Interviewer: The target is a DUF393 domain-containing protein from an unclassified Cenarchaeum, possibly just one domain of it.

Its sequence is: MQLPIMLYDDTCKMCHRFALVVDALSGSNLTIIGHYTPEGKRIRKQILDDTATDMFWVITKIGAYGGRAAIIPLIQSILTTKDGLGMKHDDAKCSNECNILLRSYSLVTHSRHIPFEVPRDSI

The starting minibinder, 69 residues long, is: DDYSEKLKNPKITKKVVSLLYTVGALAAKEGDEEEVREARERVEEIAEETGNEEIRKNFEYFVSKARAN

Structure prediction before any mutation:
């Protein structure tokens, strides 16, 4: 599975809406995976830990970034990624709610960073 | 190359810079100057790629306002 990858809480309505905004901004070119899907669980076991479900993550070649720490890597991923798998779930039209959700999500107090000692091309 | 292609869409640019303004303000309020610097670097790249210097002024405004609180 090619990097970068975004992980989000696919059981949380607000988090799901945030992921839909990201998918739209990236033109469905960013791989976006739910925490509680089989793939999300495998990624958490490989790269993170079983308790990392309380924030979204961006996994890059040089490390995993969670919560606020992930926003800048997320922006870079949105702007540069071309070959990702997109988001498998239903599309929703993004409008005024997208601005509100982005502001609300940016107030998340969690921030984690797990650096990789050796850069990775995939997981 | 790929960076500048997406920034030609002003809707993408507006959303991306709004995220950067928020990150910069939150980092500044918490005294995380390294994160402020990282956010500023992204703002400077976008301002240069788009030719829109107001982005830099807006970023510094939000950082300054957050520090005043």
């Amino acid at each position: 599975m090619q990097l970068p990858i975004m992980l989000y809480d696919d059981t949380c309505k607000m988090c799901h809406r945030f992921a839909l905004v990201v998918d739209a901004l990236s033109g469905s070119n960013l791989t976006i995976i739910g925490h509680y899907t089989p793939e999300g669980k495998r990624i958490r076991k490989q790269i993170l830990d079983d308790t990392a479900t309380d924030m979204f993550w961006v996994i890059t070649k040089i490390g995993a970034y969670g919560g606020r720490a992930a926003i800048i890597p997320l922006i870079q991923s949105i702007l540069t990624t071309k070959d990702g798998l997109g988001m498998k779930h239903d599309d929703a039209k993004c409008s005024n709610e997208c601005n509100i959700l982005l502001r609300s999500y940016s107030l998340v107090t969690h921030s984690r960073h797990i650096p990789f000692e050796v850069p990775r091309d995939s997981i | 190359d790929d960076y500048s292609e997406k920034l030609k869409n002003p809707k993408i640019t507006k959303k991306v810079v709004s995220l950067l303004y928020t990150v910069g303000a939150l980092a500044a309020k918490e005294g995380d100057e390294e994160e402020v610097r990282e956010a500023r670097e992204r703002v400077e790249e976008i301002a240069e790629e788009t030719g829109n210097e107001e982005i830099r002024k807006n970023f510094e405004y939000f950082v300054s306002k957050a520090r005043a609180n």

What is the site like?

Designer: It is largely helical. The binder's first two helices meet a hydrophobic patch that includes target Leu25, Ile71, Ile72, Ile75 and Leu79, while binder Glu30 and Glu35 form salt bridges with target Arg68. All structures and binding effects here are computed predictions, not measurements.

Interviewer: What does L26Q do in the binder's second helix?

Designer: The modelled interaction gets much stronger, and this variant becomes the parent sequence. Leucine rests against target Arg68; glutamine keeps that contact and adds target Val108, although a few contacts elsewhere go. A polar amide plausibly suits the charged neighbourhood better.

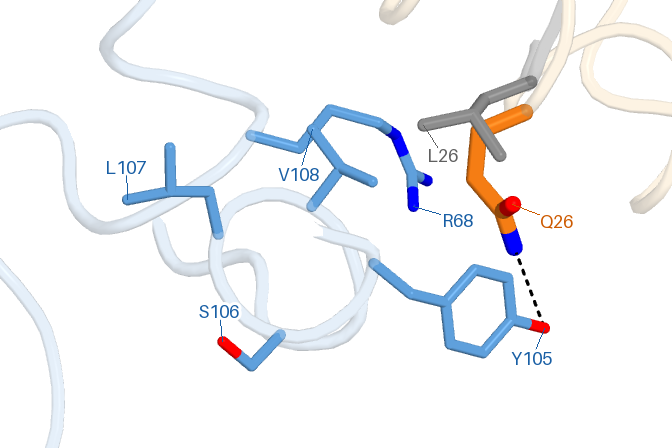
L26Q is shown with the old side chain gray, the new one orange and target residues, including Arg68 and Val108, blue. Dashes in these pictures mark polar contacts in a single prediction; the description keeps to bonds found in a majority of the models.

Interviewer: And A39H, in the third helix?

Designer: That variant is far less likely to bind, by the model. Alanine only grazes target Ile72, whereas histidine presses against it, and binder Lys6 loses its hydrogen bond to the backbone of target Ser26. The added bulk may shift how this parent sits.

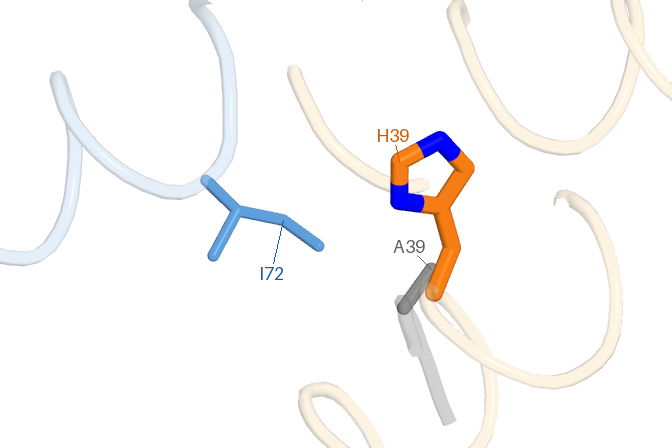
A39H is shown beside target Ile72.

Interviewer: What about E30D, in the second helix?

Designer: The modelled interaction weakens. Both acids form a salt bridge with target Arg68, and binder Val16 even gains contact with target Leu79, so the contacts don't explain it. Perhaps the shorter side chain pairs less comfortably.

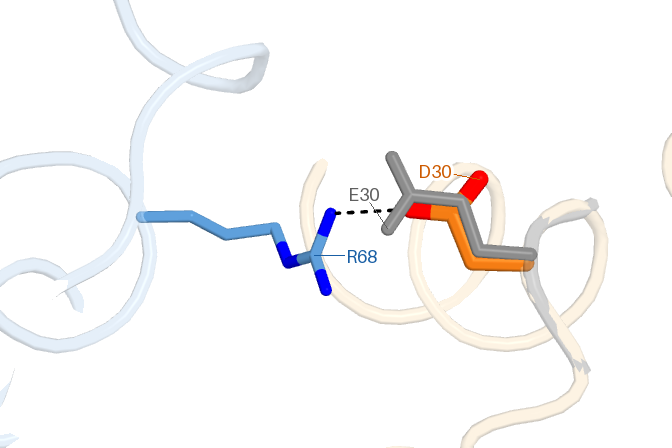
E30D appears with target Arg68.

Interviewer: How does L20E fare in the same helix?

Designer: By the model, binding becomes far less likely. Leucine lies against target Ile75, while the glutamate variant cannot be placed reliably. Burying a charge against a hydrophobic surface is probably costly.

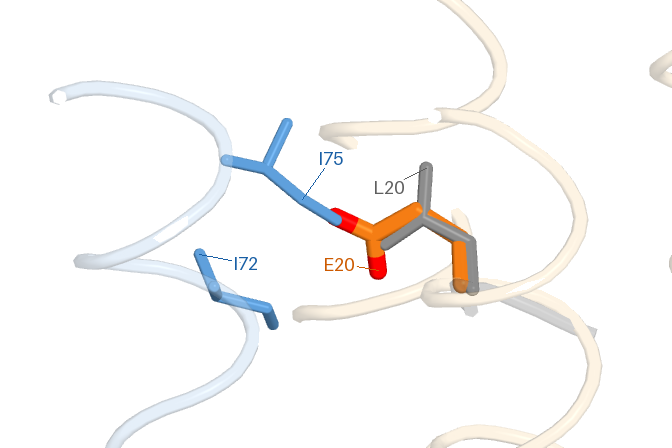
The L20E variant is laid onto the earlier design's pose, near target Ile72 and Ile75.

Interviewer: Does D1K, at the binder's amino terminus, matter?

Designer: The modelled interaction is about the same, so the parent sequence stays. Neither residue holds a lasting contact with the target from this loop, which may be why reversing the charge matters little.

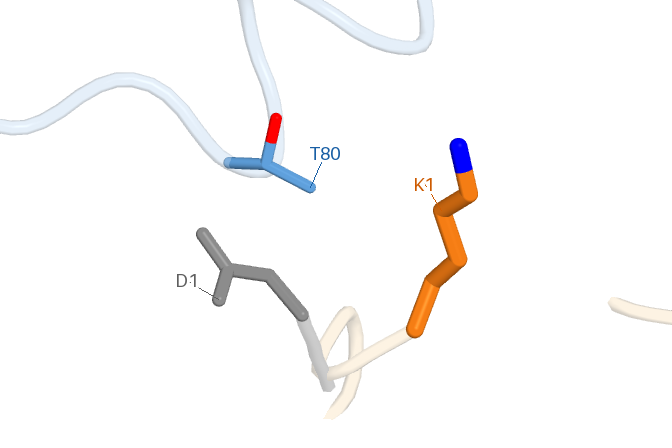
D1K is drawn with target Thr80.

Interviewer: What happens with V23I, in the second helix?

Designer: The modelled interaction gets much weaker. Valine sits against target Arg68 and Ile71, and with isoleucine no dependable arrangement emerges. That suggests too little room for even one more carbon.

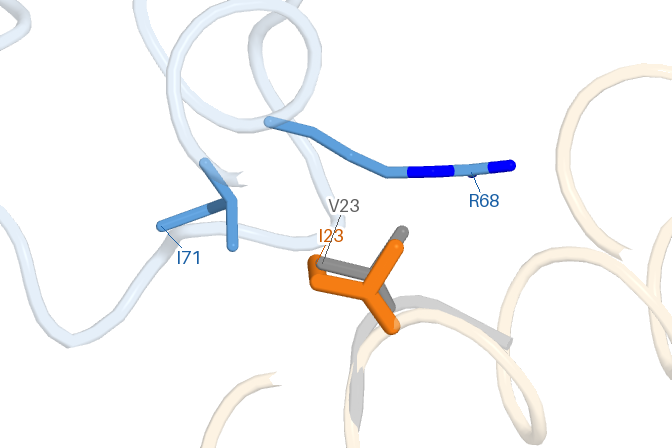
V23I is shown near target Arg68 and Ile71.

Interviewer: And E38F, in the third helix?

Designer: It is much less likely to bind, by the model. Glutamate only brushes target Ile72, and the variant's placement is uncertain. The ring's bulk or the lost charge could be responsible, but the contacts don't settle it.

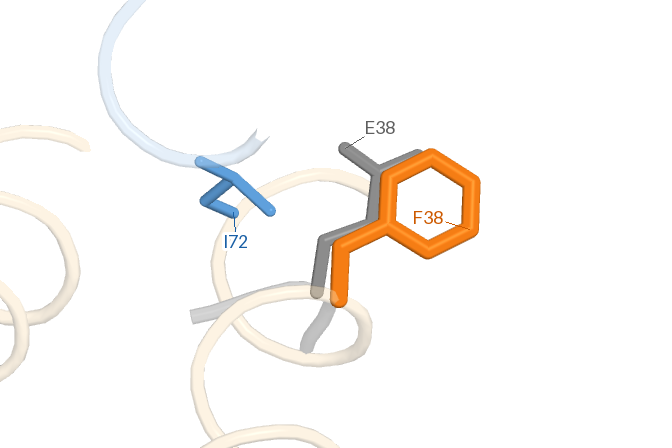
E38F appears beside target Ile72.

Interviewer: What does Y3L do in the first helix?

Designer: It weakens the modelled interaction. Tyrosine covers target Leu79 and Thr80, while leucine reaches only Leu79. The broad ring seems better able to span the end of that target helix.

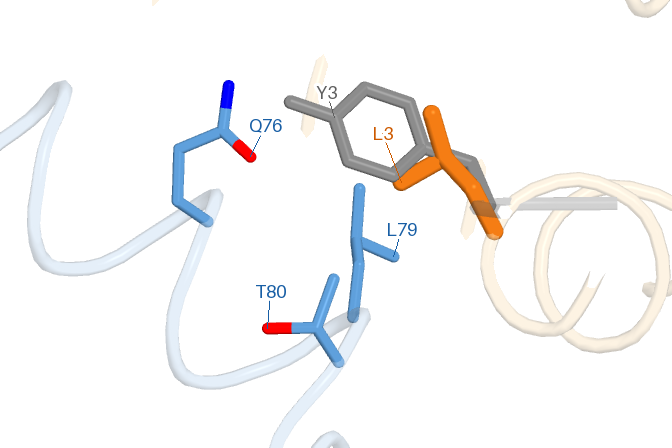
Y3L is drawn with target Gln76, Leu79 and Thr80.

Interviewer: How about R42F, in the third helix?

Designer: This variant is more likely to bind, by the model, and R42F joins L26Q in the parent sequence. Arginine touches target Ile72; phenylalanine touches target Ile72, Ile75 and Gln76. Binder Tyr3 also reaches target Gln76, though binder Lys6 loses a backbone hydrogen bond to target Ile78. An aromatic ring probably suits the two isoleucines better than a charged group does.

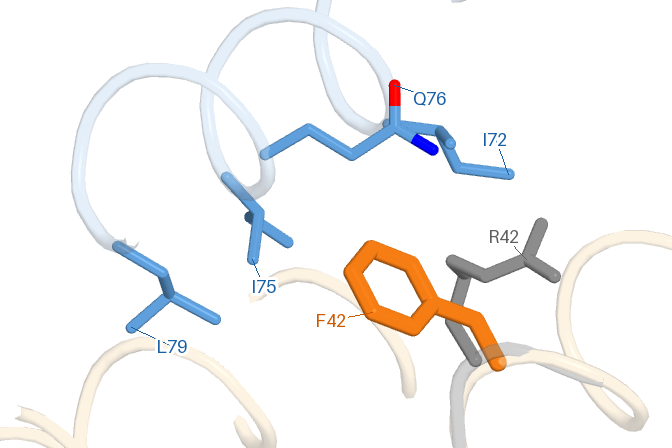
R42F is shown among target Ile72, Ile75, Gln76 and Leu79.

Interviewer: What comes of V23A, in the second helix?

Designer: The modelled interaction strengthens, and the mutation is carried forward. Alanine keeps target Ile71 and gives up target Arg68. Binder Lys15 now reaches target Asn99, binder Leu19 reaches target Phe18, and binder Thr22 trades contact with target Val108 for a hydrogen bond to the backbone of target Leu102. Together with V23I, this suggests that a smaller residue lets the helix settle better.

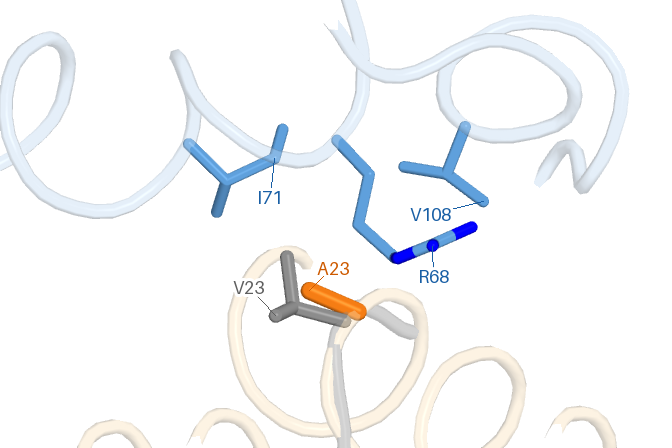
V23A is shown with the old binder laid onto the new pose, near target Arg68, Ile71 and Val108.

Interviewer: And K6L, in the first helix?

Designer: Binding is far less likely, by the model. Lysine donates hydrogen bonds to the backbone of target Leu25 and Ser26, which leucine's side chain cannot do. Contact with target Leu79 survives, but contacts elsewhere with target Phe18, Gln76 and Asn99 disappear. The lysine appears to anchor this end of the binder.

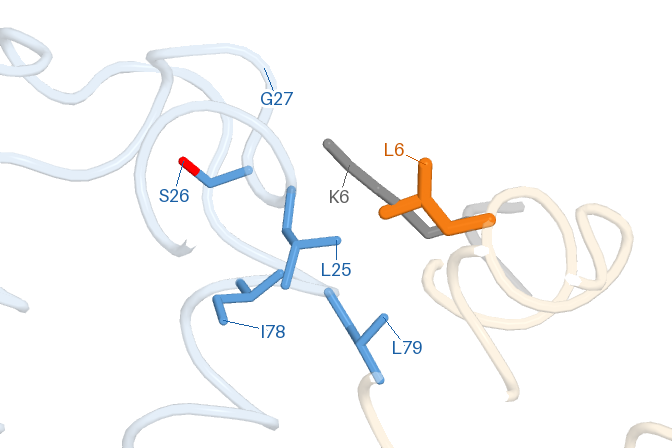
K6L appears with target Leu25, Ser26 and Leu79.

Interviewer: What does T22W do in the second helix?

Designer: The modelled interaction gets weaker. Tryptophan lies against target Leu102, Arg103 and Val108, but lacks threonine's hydrogen bond to the Leu102 backbone and its contact with target Tyr105. The larger surface apparently doesn't repay those losses.

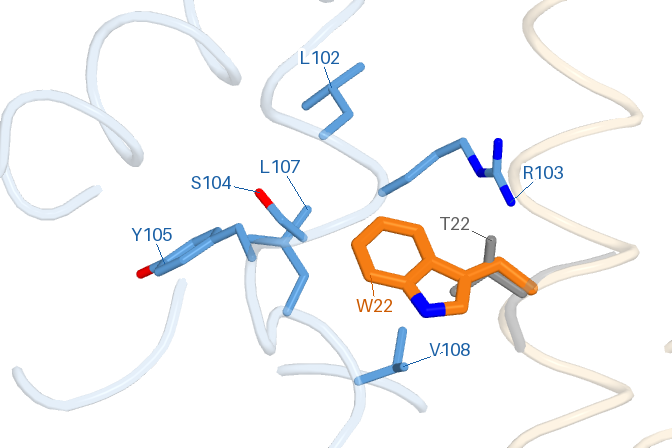
T22W is drawn with target Leu102, Arg103, Tyr105 and Val108.

Interviewer: How does A39H fare on the current parent sequence?

Designer: It is about as likely to bind as the parent, by the model, and isn't kept. Histidine again makes fuller contact with target Ile72, this time with nothing lost elsewhere. The parent now carries R42F and V23A, and either or both may account for the tolerance.

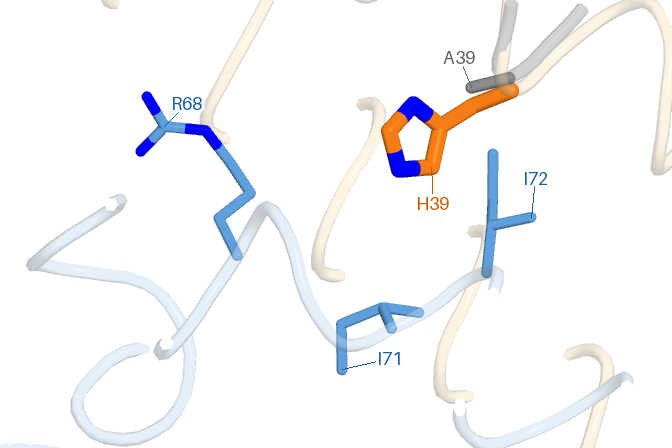
A39H is shown near target Arg68, Ile71 and Ile72.

Interviewer: What about K15F, in the second helix?

Designer: The modelled interaction hardly changes, so lysine stays. Lysine touches target Leu25, Asn99 and Leu102; phenylalanine meets target Phe18, Val21, Val22, Leu25, Ile78 and Cys98. Other binder residues lose contacts with target Gln76, Arg103 and Tyr105, which may cancel the gains.

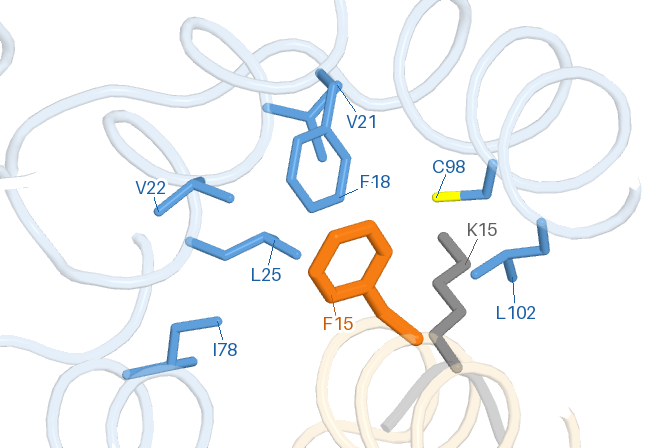
K15F appears among target Phe18, Val21, Val22, Leu25, Ile78 and Cys98.

Interviewer: And E35D, in the third helix?

Designer: By the model, binding is about equally likely, and the parent stands. Aspartate keeps the salt bridge to target Arg68 without glutamate's packing. Binder Ala27 and Asp32 engage that arginine as binder Gln26 leaves it, so the contacts seem merely redistributed.

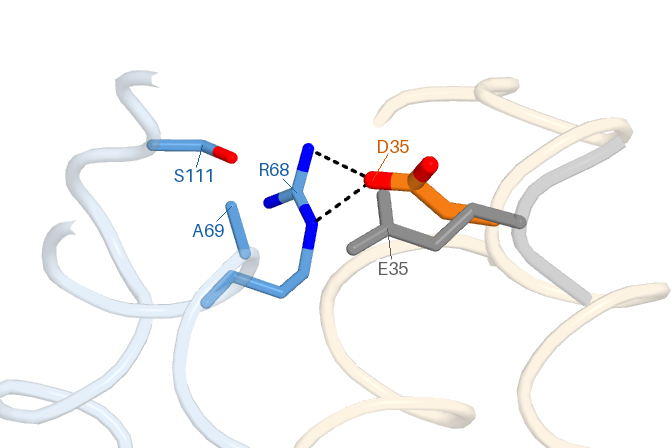
E35D is drawn with target Arg68, Ala69 and Ser111.

Interviewer: What follows from L19W, in the second helix?

Designer: The modelled interaction stays roughly level, and leucine remains. Both residues touch target Phe18 and Ile71, but tryptophan exchanges target Ile75 and Leu102 for target Val21, Val22, Leu25, Leu74 and Ile78. Binder Thr22 loses its hydrogen bond, possibly offsetting the wider coverage.

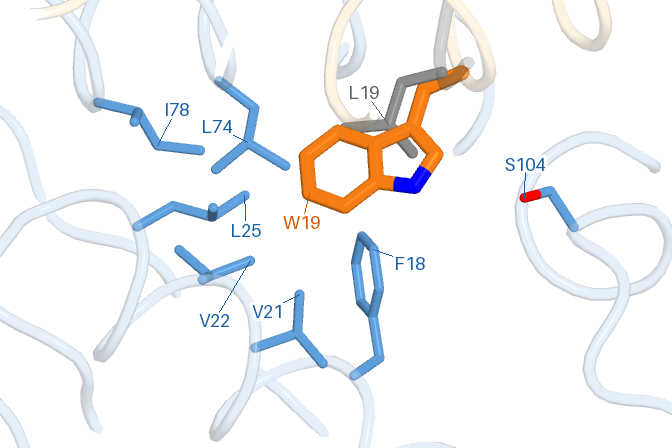
L19W is shown among target Phe18, Val21, Val22, Leu25, Leu74 and Ile78.

Interviewer: And D1N, at the amino terminus?

Designer: The variant is about as likely to bind, by the model, and isn't adopted. Aspartate just skims target Thr80 and asparagine finds no steady partner. As with D1K, the position looks peripheral.

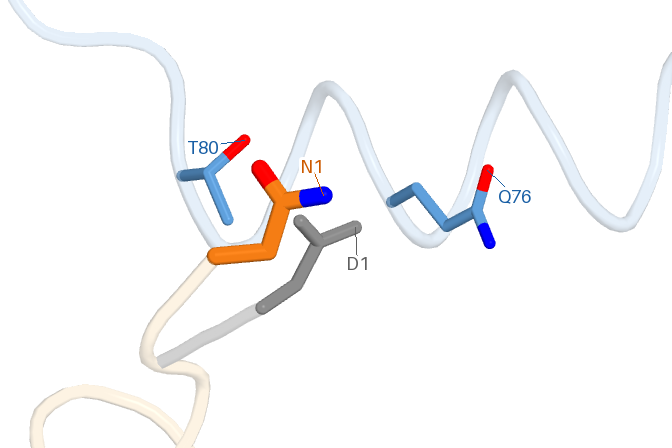
D1N appears with target Gln76 and Thr80.

Interviewer: Which design comes out best overall?

Designer: L26Q/R42F/V23A. By the model it is far more likely to bind than the starting design, and its interface is predicted with confidence.

Its sequence is: DDYSEKLKNPKITKKVVSLLYTAGAQAAKEGDEEEVREAREFVEEIAEETGNEEIRKNFEYFVSKARAN

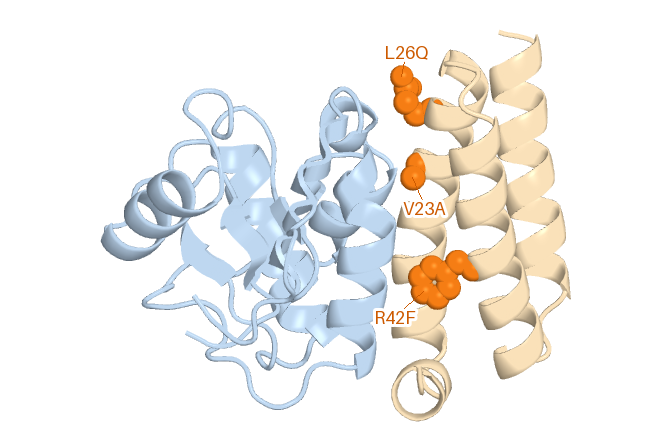
The whole final complex shows the target in pale blue and the binder in pale orange, with the L26Q/R42F/V23A side chains as orange spheres.

Interviewer: So what does this target want from a binder?

Designer: The predictions favor a hydrophobic core, with binder Val16, Leu19, Leu20 and Phe42 around target Ile75, a small Ala23 against target Ile71, and an aromatic Tyr3 over target Leu79 and Thr80. Around it they favor polar side chains: binder Lys6 and Thr22 bonding to the target backbone, Gln26 beside target Arg68 and Val108, and acids paired with that arginine. Glutamate is preferred at binder position 30, while either acid serves at 35.

On the binder, they disfavor an acid at 20, extra bulk at 23, phenylalanine at 38, leucine at 3, and hydrophobic replacements for the hydrogen-bond donors at 6 and 22. Histidine at 39 is neutral at best, and large aromatics at 15 or 19 touch more of the target without a predicted gain in binding.